Researcher: How can a small helical binder cover a patch of leucines and methionines while satisfying the charged side chains and exposed backbone around it? That is the problem posed by this H-NS family nucleoid-associated regulatory protein from Enterobacteriaceae.

The target: MSDVFKAFNNIRNLRANARTVPLETLEELLEKLAAIVSERRDEDISRKAQQSERNTRLDELRRMMAEDGIDPSELLRVADNNRSGQRPSQKTRPPRPAKYEYKNEKGDTVTWTGQGRMPNAISAQIATGKTLTDFLIHKQ

The starting binder: PSEAERPLTELFAPINLLGVKRYEAKIREAGSEEERERYRRKMEEMKARNKRLYLATMREIKEEEAAAAQ

A model of the two together, with the target as the first chain:
């Protein structure tokens, strides 16, 4: 809290500093302060509502995972692997052939080896119900 | 980080990947065609539920981005 607001948070100090201020100016300051407080309240309400909606969706996701027998710890491990990508274990191996094909943001057909970070385009389609086998170049 | 601290959009693909893997294993081990068909239906139901939640989440994010841009 700034030194100015600390001093004014004491009614005796505030009264003393306001003694030479015209009444009209005090009324204007009160109105401006009320507006700032109202803006802060609205921001807090909006932020809390967004957090509550997120928590509600997360709880629904947890309930659905329990119905399907999905372990939250395994989920976080898989999510970390998809986000981080995995280093190849071999240093001298030739480049891997592409295993998957998909359309990127521009609509171009591109390929992915299956290693490293999963492309966002594949991840979004899996989220809507596709599987990795849907992207295989050589379907079995 | 806990699932509460992650962007929800990062969880939907792993959920579908794990769920498909789990149901495919159940289908592979099933002893009857009736049991296999039950697991296939459950797998499709899971995907449909997850898709609805994913699309609702993406709509919410898009609305928040539009509001922030004004």
């Amino acid at each position: 809290m700034s030194d100015v607001f600390k001093a004014f948070n004491n009614i005796r100090n505030l009264r003393a500093n306001a003694r030479t201020v015209p009444l009209e100016t005090l009324e204007e300051l009160l109105e401006k302060l009320a507006a700032i407080v109202s803006e802060r309240r609205d921001e807090d309400i909006s932020r809390k509502a967004q957090q509550s909606e997120r928590n509600t969706r997360l709880d629904e996701l947890r309930r659905m995972m329990a119905e399907d027998g999905i372990d939250p710890s395994e989920l976080l491990r898989v999510a970390d692997n998809n986000r981080s990508g995995q280093r190849p274990s071999q240093k001298t191996r030739p480049p891997r052939p592409a295993k998957y094909e998909y359309k990127n943001e521009k609509g171009d057909t591109v390929t992915w080896t299956g290693q490293g970070r999963m492309p966002n385009a594949i991840s979004a389609q899996i989220a809507t119900g596709k599987t990795l086998t849907d992207f295989l170049i050589h379907k079995q | 980080p806990s699932e509460a601290e992650r962007p929800l959009t990062e969880l939907f693909a792993p959920i579908n990947l794990l769920g498909v893997k789990r149901y495919e294993a159940k289908i592979r081990e099933a002893g009857s065609e009736e049991e296999r068909e039950r697991y296939r239906r459950k797998m499709e139901e899971m995907k449909a539920r997850n898709k609805r939640l994913y699309l609702a989440t993406m709509r919410e994010i898009k609305e928040e981005e539009a509001a922030a841009a004004q």

Modeller: All structures here are computed, and the outcomes rest on those models rather than on measurement.

Researcher: What happens on changing the binder's arginine 22 to valine?

Modeller: That is predicted to be harmful. Arg22, in the first helix, hydrogen-bonds to the backbone of target Asp68 and lies against Gly69. Valine cannot donate that bond, which may matter in this particular design, and the variant has no reliable placement. The starting design remains the reference.

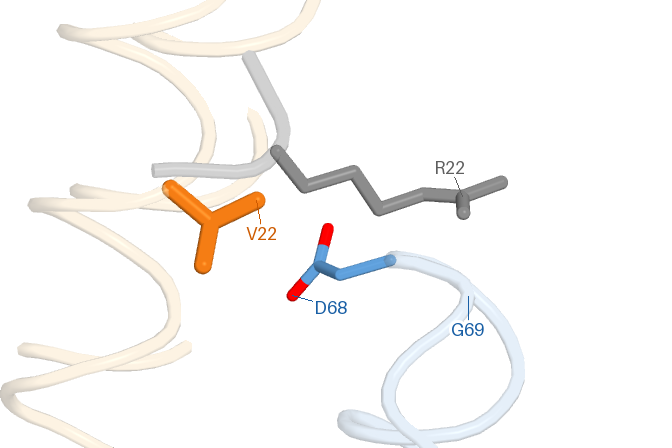
Arginine 22 to valine, overlaid on the earlier pose near target Asp68 and Gly69, with the old side chain gray, the new orange and target residues blue. The close-ups each come from a single predicted structure, whose polar contacts are dashed; the text goes by what most predictions agree on, which may be fewer bonds.

Researcher: And alanine 56 to tyrosine?

Modeller: This is predicted to be harmful. Ala56, in the binder's second helix, only grazes target Arg57. With tyrosine the docking becomes uncertain, which so faint a contact does not explain.

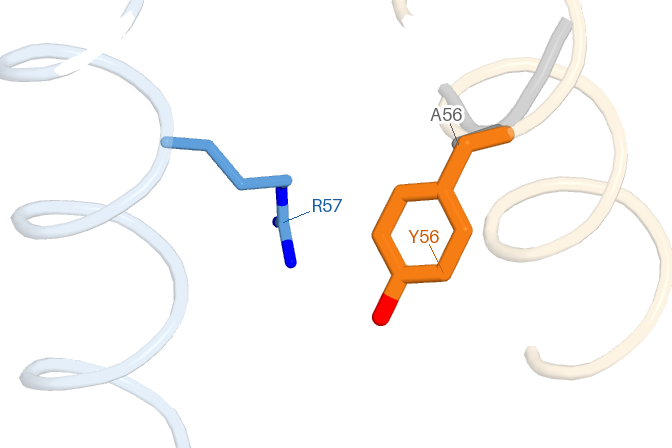
Alanine 56 to tyrosine, beside target Arg57.

Researcher: How about leucine 18 to isoleucine?

Modeller: It is predicted to be harmless, with no real gain, so leucine stays. Both side chains reach from the first helix to target Ile70, Glu74, Leu75 and Val78. This mostly greasy patch apparently accepts either shape.

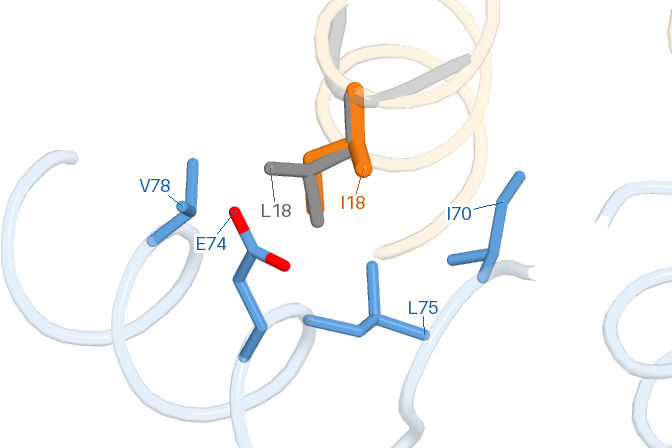
Leucine 18 to isoleucine, with target Ile70, Glu74, Leu75 and Val78.

Researcher: Suppose we change leucine 17 to methionine and leucine 18 to glutamine?

Modeller: The pair is predicted to be harmful, leaving no dependable complex. Binder Leu17 rests on target Ile126 and Leu132, while Leu18 covers the greasy patch. Putting a polar amide there could be costly, but the methionine may share the blame.

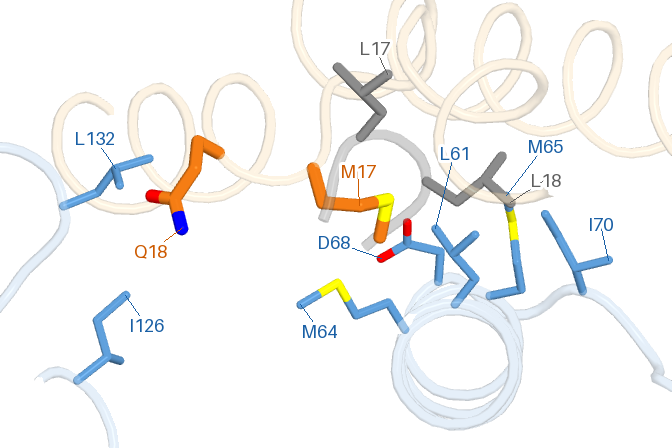
Leucine 17 to methionine and leucine 18 to glutamine, with target residues including Ile70, Ile126 and Leu132.

Researcher: What of proline 14 to asparagine?

Modeller: That is predicted to be very helpful, and the variant becomes the reference. Pro14 touches target Leu75, Val78 and Ala79, whereas asparagine keeps only Val78, so extra local contact is not the explanation. Proline lacks a backbone amide hydrogen, and replacing it may let the first helix settle better. The binder's N-terminal end also shifts: Glu3 and Arg6 lose salt bridges to target Arg62 and Asp80, Arg6 trades target Arg83 for Arg117 as a neighbour, and Pro1 meets target Asn120.

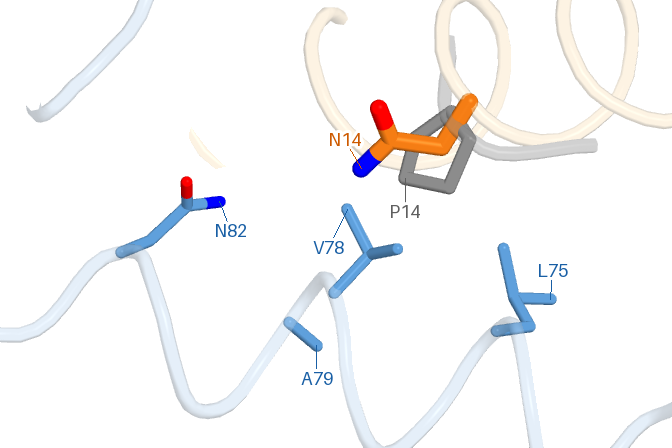
Proline 14 to asparagine, with target Leu75, Val78, Ala79 and Asn82.

Researcher: On this reference, what does alanine 56 to tyrosine do?

Modeller: Here it is predicted to be harmless, though no improvement, and alanine stays. Ala56 has no consistent partner, while the tyrosine ring leans on target Arg57. The same change evidently behaves differently in different surroundings.

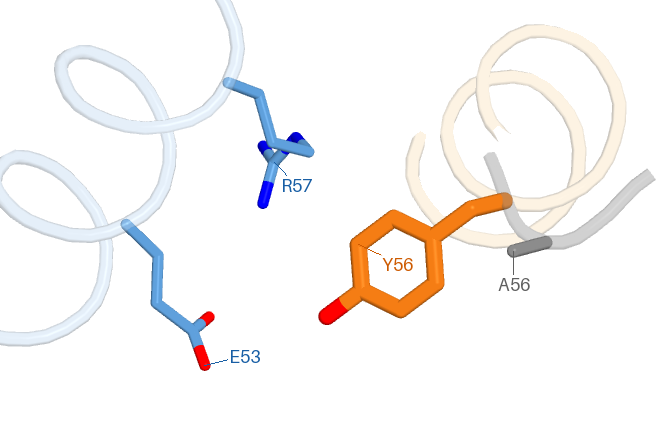
Alanine 56 to tyrosine, with target Glu53 and Arg57.

Researcher: And asparagine 16 to glutamine?

Modeller: The longer side chain is predicted to be harmful. Asn16, in the binder's first helix, hydrogen-bonds to the backbone of target Ile126 and Ala127. Glutamine merely touches Ile126, and binder Lys47 loses its hold on target Gly129. One extra methylene probably puts the amide out of register.

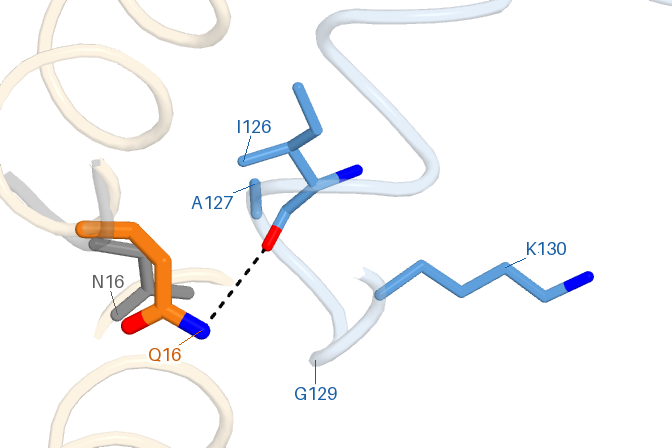
Asparagine 16 to glutamine, with target Ile126, Ala127, Gly129 and Lys130.

Researcher: What about leucine 11 to isoleucine with leucine 55 to lysine?

Modeller: Together they are predicted to be harmful. Leu11, in the first helix, sits against target Leu75, which isoleucine hardly reaches. In the second helix, Leu55 has no regular partner and lysine only brushes target Thr128. Looser hydrophobic packing is a plausible cause, though neither change is isolated.

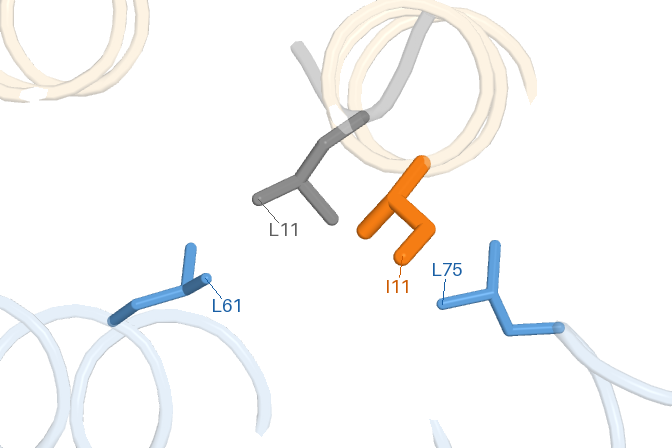
Leucine 11 to isoleucine, with target Leu61 and Leu75.

Researcher: How does phenylalanine 12 to glycine fare?

Modeller: It is predicted to be severely harmful. The binder's Phe12 lies against target Leu61, and without it no convincing arrangement emerges. Glycine removes the ring and makes the first helix more flexible, and either could contribute.

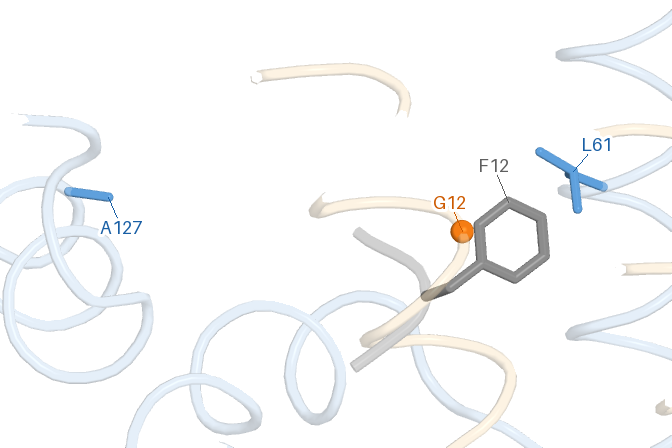
Phenylalanine 12 to glycine, with target Leu61 and Ala127.

Researcher: And leucine 53 to methionine with alanine 56 to tyrosine?

Modeller: This combination is predicted to be helpful, and both changes enter the reference. Binder Leu53 skims target Glu60, Leu61 and Met64, whereas flexible methionine nestles against all three and Arg57. Tyrosine, unlike alanine, contacts target Arg57 and hydrogen-bonds to Glu53. Since tyrosine alone brings no gain, methionine probably matters, by itself or in partnership.

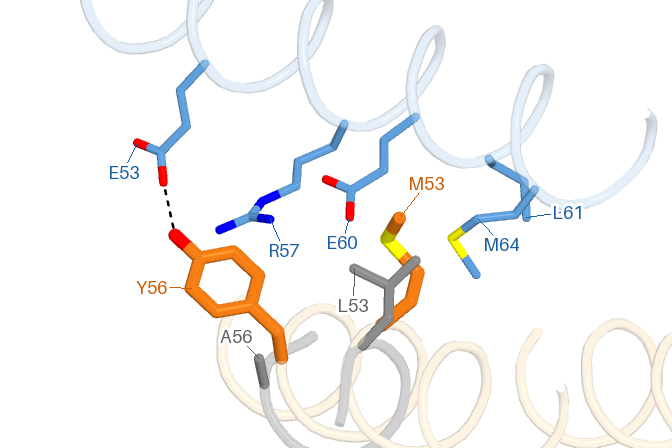
Leucine 53 to methionine and alanine 56 to tyrosine, with target Glu53, Arg57, Glu60, Leu61 and Met64.

Researcher: What follows from phenylalanine 12 to tryptophan and glutamate 60 to asparagine?

Modeller: They are predicted to be very harmful, with no trustworthy pose. Binder Phe12 now lightly touches target Leu61 and Ala127, and tryptophan may be too bulky there. Binder Glu60, in the second helix, sits near target Glu53, so asparagine might be expected to ease repulsion. Their separate effects are unknown.

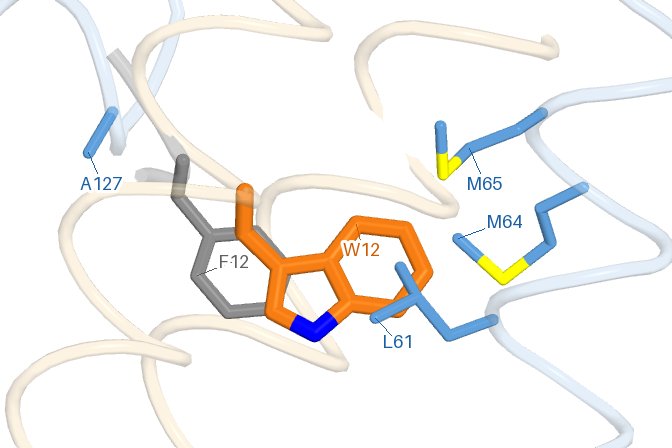
Phenylalanine 12 to tryptophan, overlaid on the earlier pose, with target Leu61, Met64, Met65 and Ala127.

Researcher: Then lysine 51 to glutamine?

Modeller: That one is predicted to be strongly harmful. Lys51, in the binder's second helix, rests on target Thr128. Glutamine instead touches Gly129 and hydrogen-bonds to the backbone of Ala127. Meanwhile binder Glu10 loses its salt bridge to target Arg117, which Glu3 takes up, and binder Ala13 leaves target Ser123. The rearrangement may outweigh the new bond, though the contacts do not fully explain so large a loss.

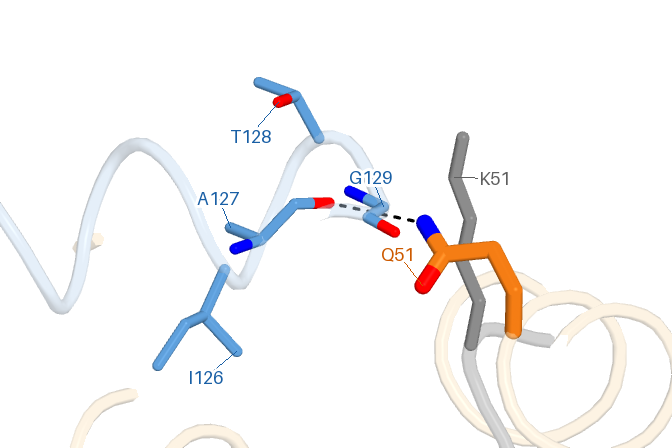
Lysine 51 to glutamine, with target Ile126, Ala127, Thr128 and Gly129.

Researcher: How about threonine 9 to glutamine with asparagine 16 to valine?

Modeller: These first-helix changes are predicted to be very harmful. Glutamine keeps threonine's contacts with target Ser123 and Ala124 and adds hydrogen bonds to Asn120 and Ser123. Valine, however, forfeits Asn16's backbone bonds, and binder Lys47 again loses its bond to target Gly129. The resemblance to the Gln16 variant points to position 16, without clearing position 9.

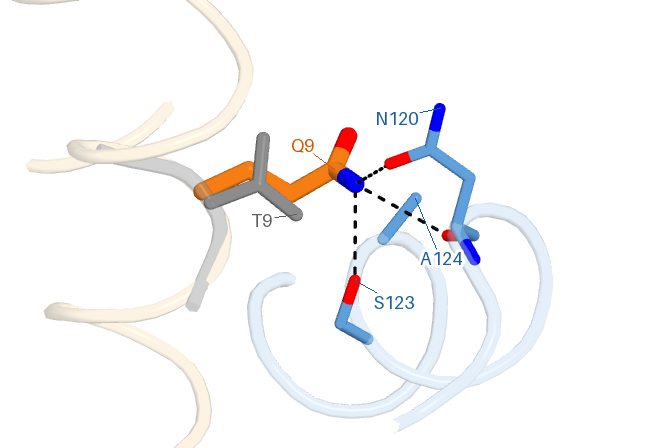
Threonine 9 to glutamine, with target Asn120, Ser123 and Ala124.

Researcher: And alanine 13 to leucine?

Modeller: Leucine is predicted to be highly harmful, and the model cannot seat the variant with confidence. Binder Ala13 fits against target Ser123 and Ile126, where the first helix probably passes too close to admit a larger group.

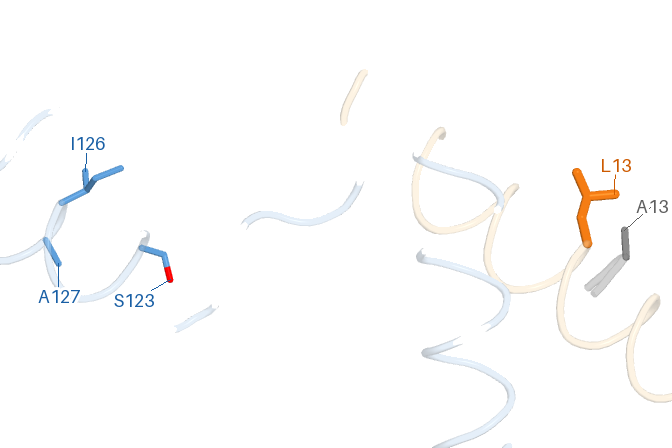
Alanine 13 to leucine, with target Ser123, Ile126 and Ala127.

Researcher: What about isoleucine 15 to valine with arginine 22 to valine?

Modeller: The two are predicted to be helpful, giving a new reference. Binder Val15 keeps isoleucine's contacts with target Leu61 and Leu75 and adds Met65. Val22 still touches target Gly69 but gives up arginine's backbone bonds, so those are dispensable in this setting. Binder Thr57 gains a hydrogen bond to target Arg57 and binder Glu60 a salt bridge to Arg54, while Tyr56 loses its bond to target Glu53. Smaller side chains may allow closer seating, but neither change can take sole credit.

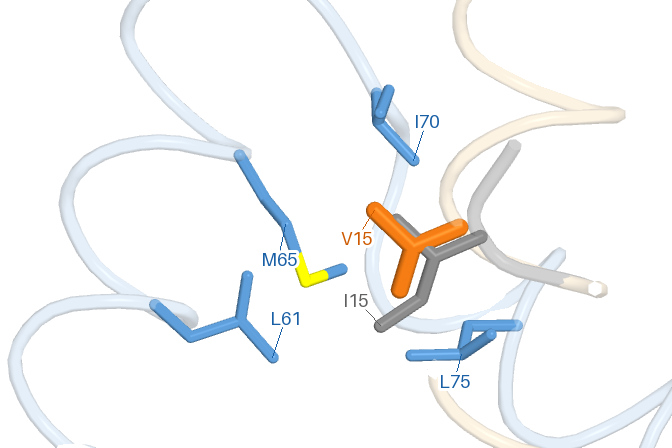
Isoleucine 15 to valine, with target Leu61, Met65, Ile70 and Leu75.

Researcher: Suppose we change glutamate 10 to aspartate and glutamate 60 to tyrosine?

Modeller: That is predicted to be severely harmful, and the binding arrangement becomes unclear. Binder Glu10 pairs with target Arg117, and binder Glu60 with Arg54 and Arg57. Aspartate shortens the reach and tyrosine removes the charge, so both ends of the interface may lose salt bridges.

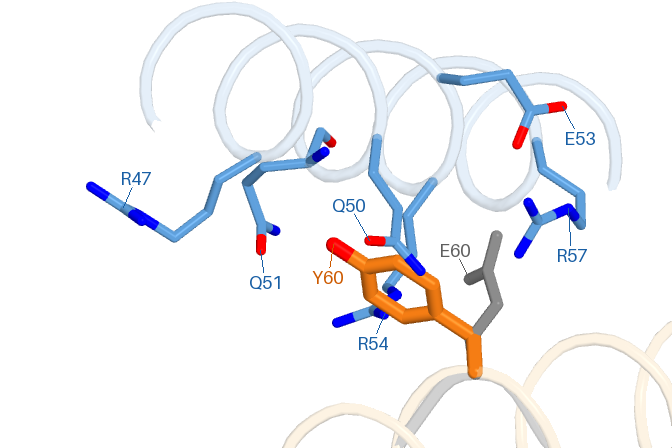
Glutamate 60 to tyrosine, overlaid on the earlier pose, with target residues including Glu53, Arg54 and Arg57.

Researcher: And arginine 6 to glutamine with valine 15 to leucine?

Modeller: A very harmful result is predicted. Glutamine removes the like-charge pairing with target Arg117, but also Arg6's hydrogen bond to the target's Met118 backbone. Leucine trades target Leu61 for Ile70, and binder Leu11 and Phe12 lose Leu61 too. Leucine may wedge this cluster apart, although the changes cannot be separated.

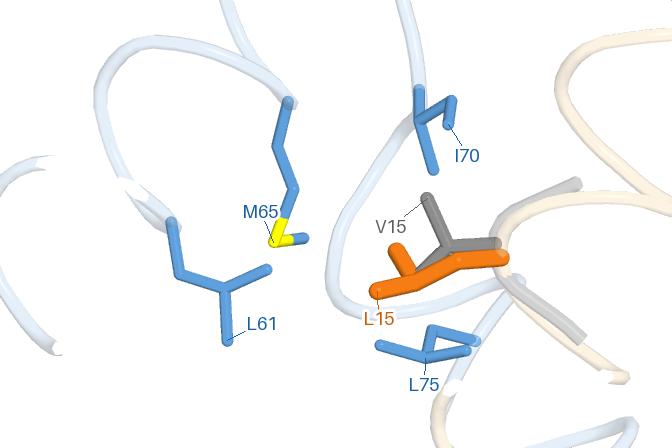
Valine 15 to leucine, with target Leu61, Met65, Ile70 and Leu75.

Researcher: Which design comes out best?

Modeller: The reference carrying Asn14, Val15, Val22, Met53 and Tyr56. It is predicted to bind far better than the start, with a confidently modelled interface.

Its sequence: PSEAERPLTELFANVNLLGVKVYEAKIREAGSEEERERYRRKMEEMKARNKRMYLYTMREIKEEEAAAAQ

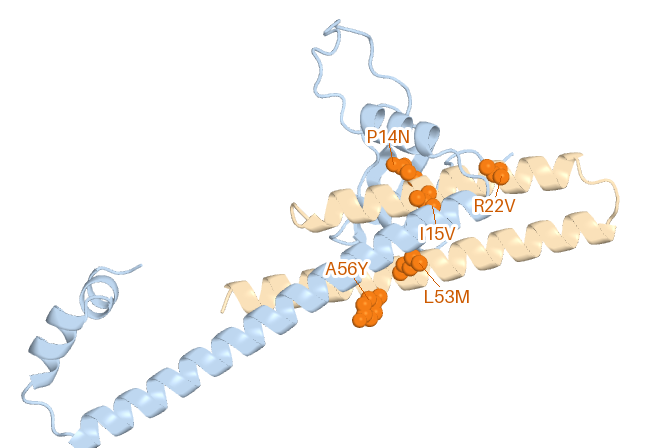
The final complex, with the target pale blue, the binder pale orange and side chains differing from the start as orange spheres.

Researcher: So what does this target want from a binder?

Modeller: The predictions favor a closely fitted hydrophobic centre, with binder Leu11, Phe12 and Val15 against the target's Leu61, Met65 and Leu75, and leucine or isoleucine at 18 beside them. They favor small Ala13 and the precise reach of Asn16 where the target presents Ile126 and Ala127, and asparagine over proline at 14. On the binder's second helix they favor keeping Lys51, and Met53 together with Tyr56 near target Arg57. Glutamates at binder positions 10 and 60 suit the target's flanking arginines, though that evidence comes from paired changes.

They disfavor bulk at binder position 13, glycine at 12 and glutamine at 16 or 51, and, less certainly, tryptophan at 12, leucine at 15 and a polar group at 18. Above all, avoid trading a fitted contact for a new hydrogen bond without checking what shifts elsewhere.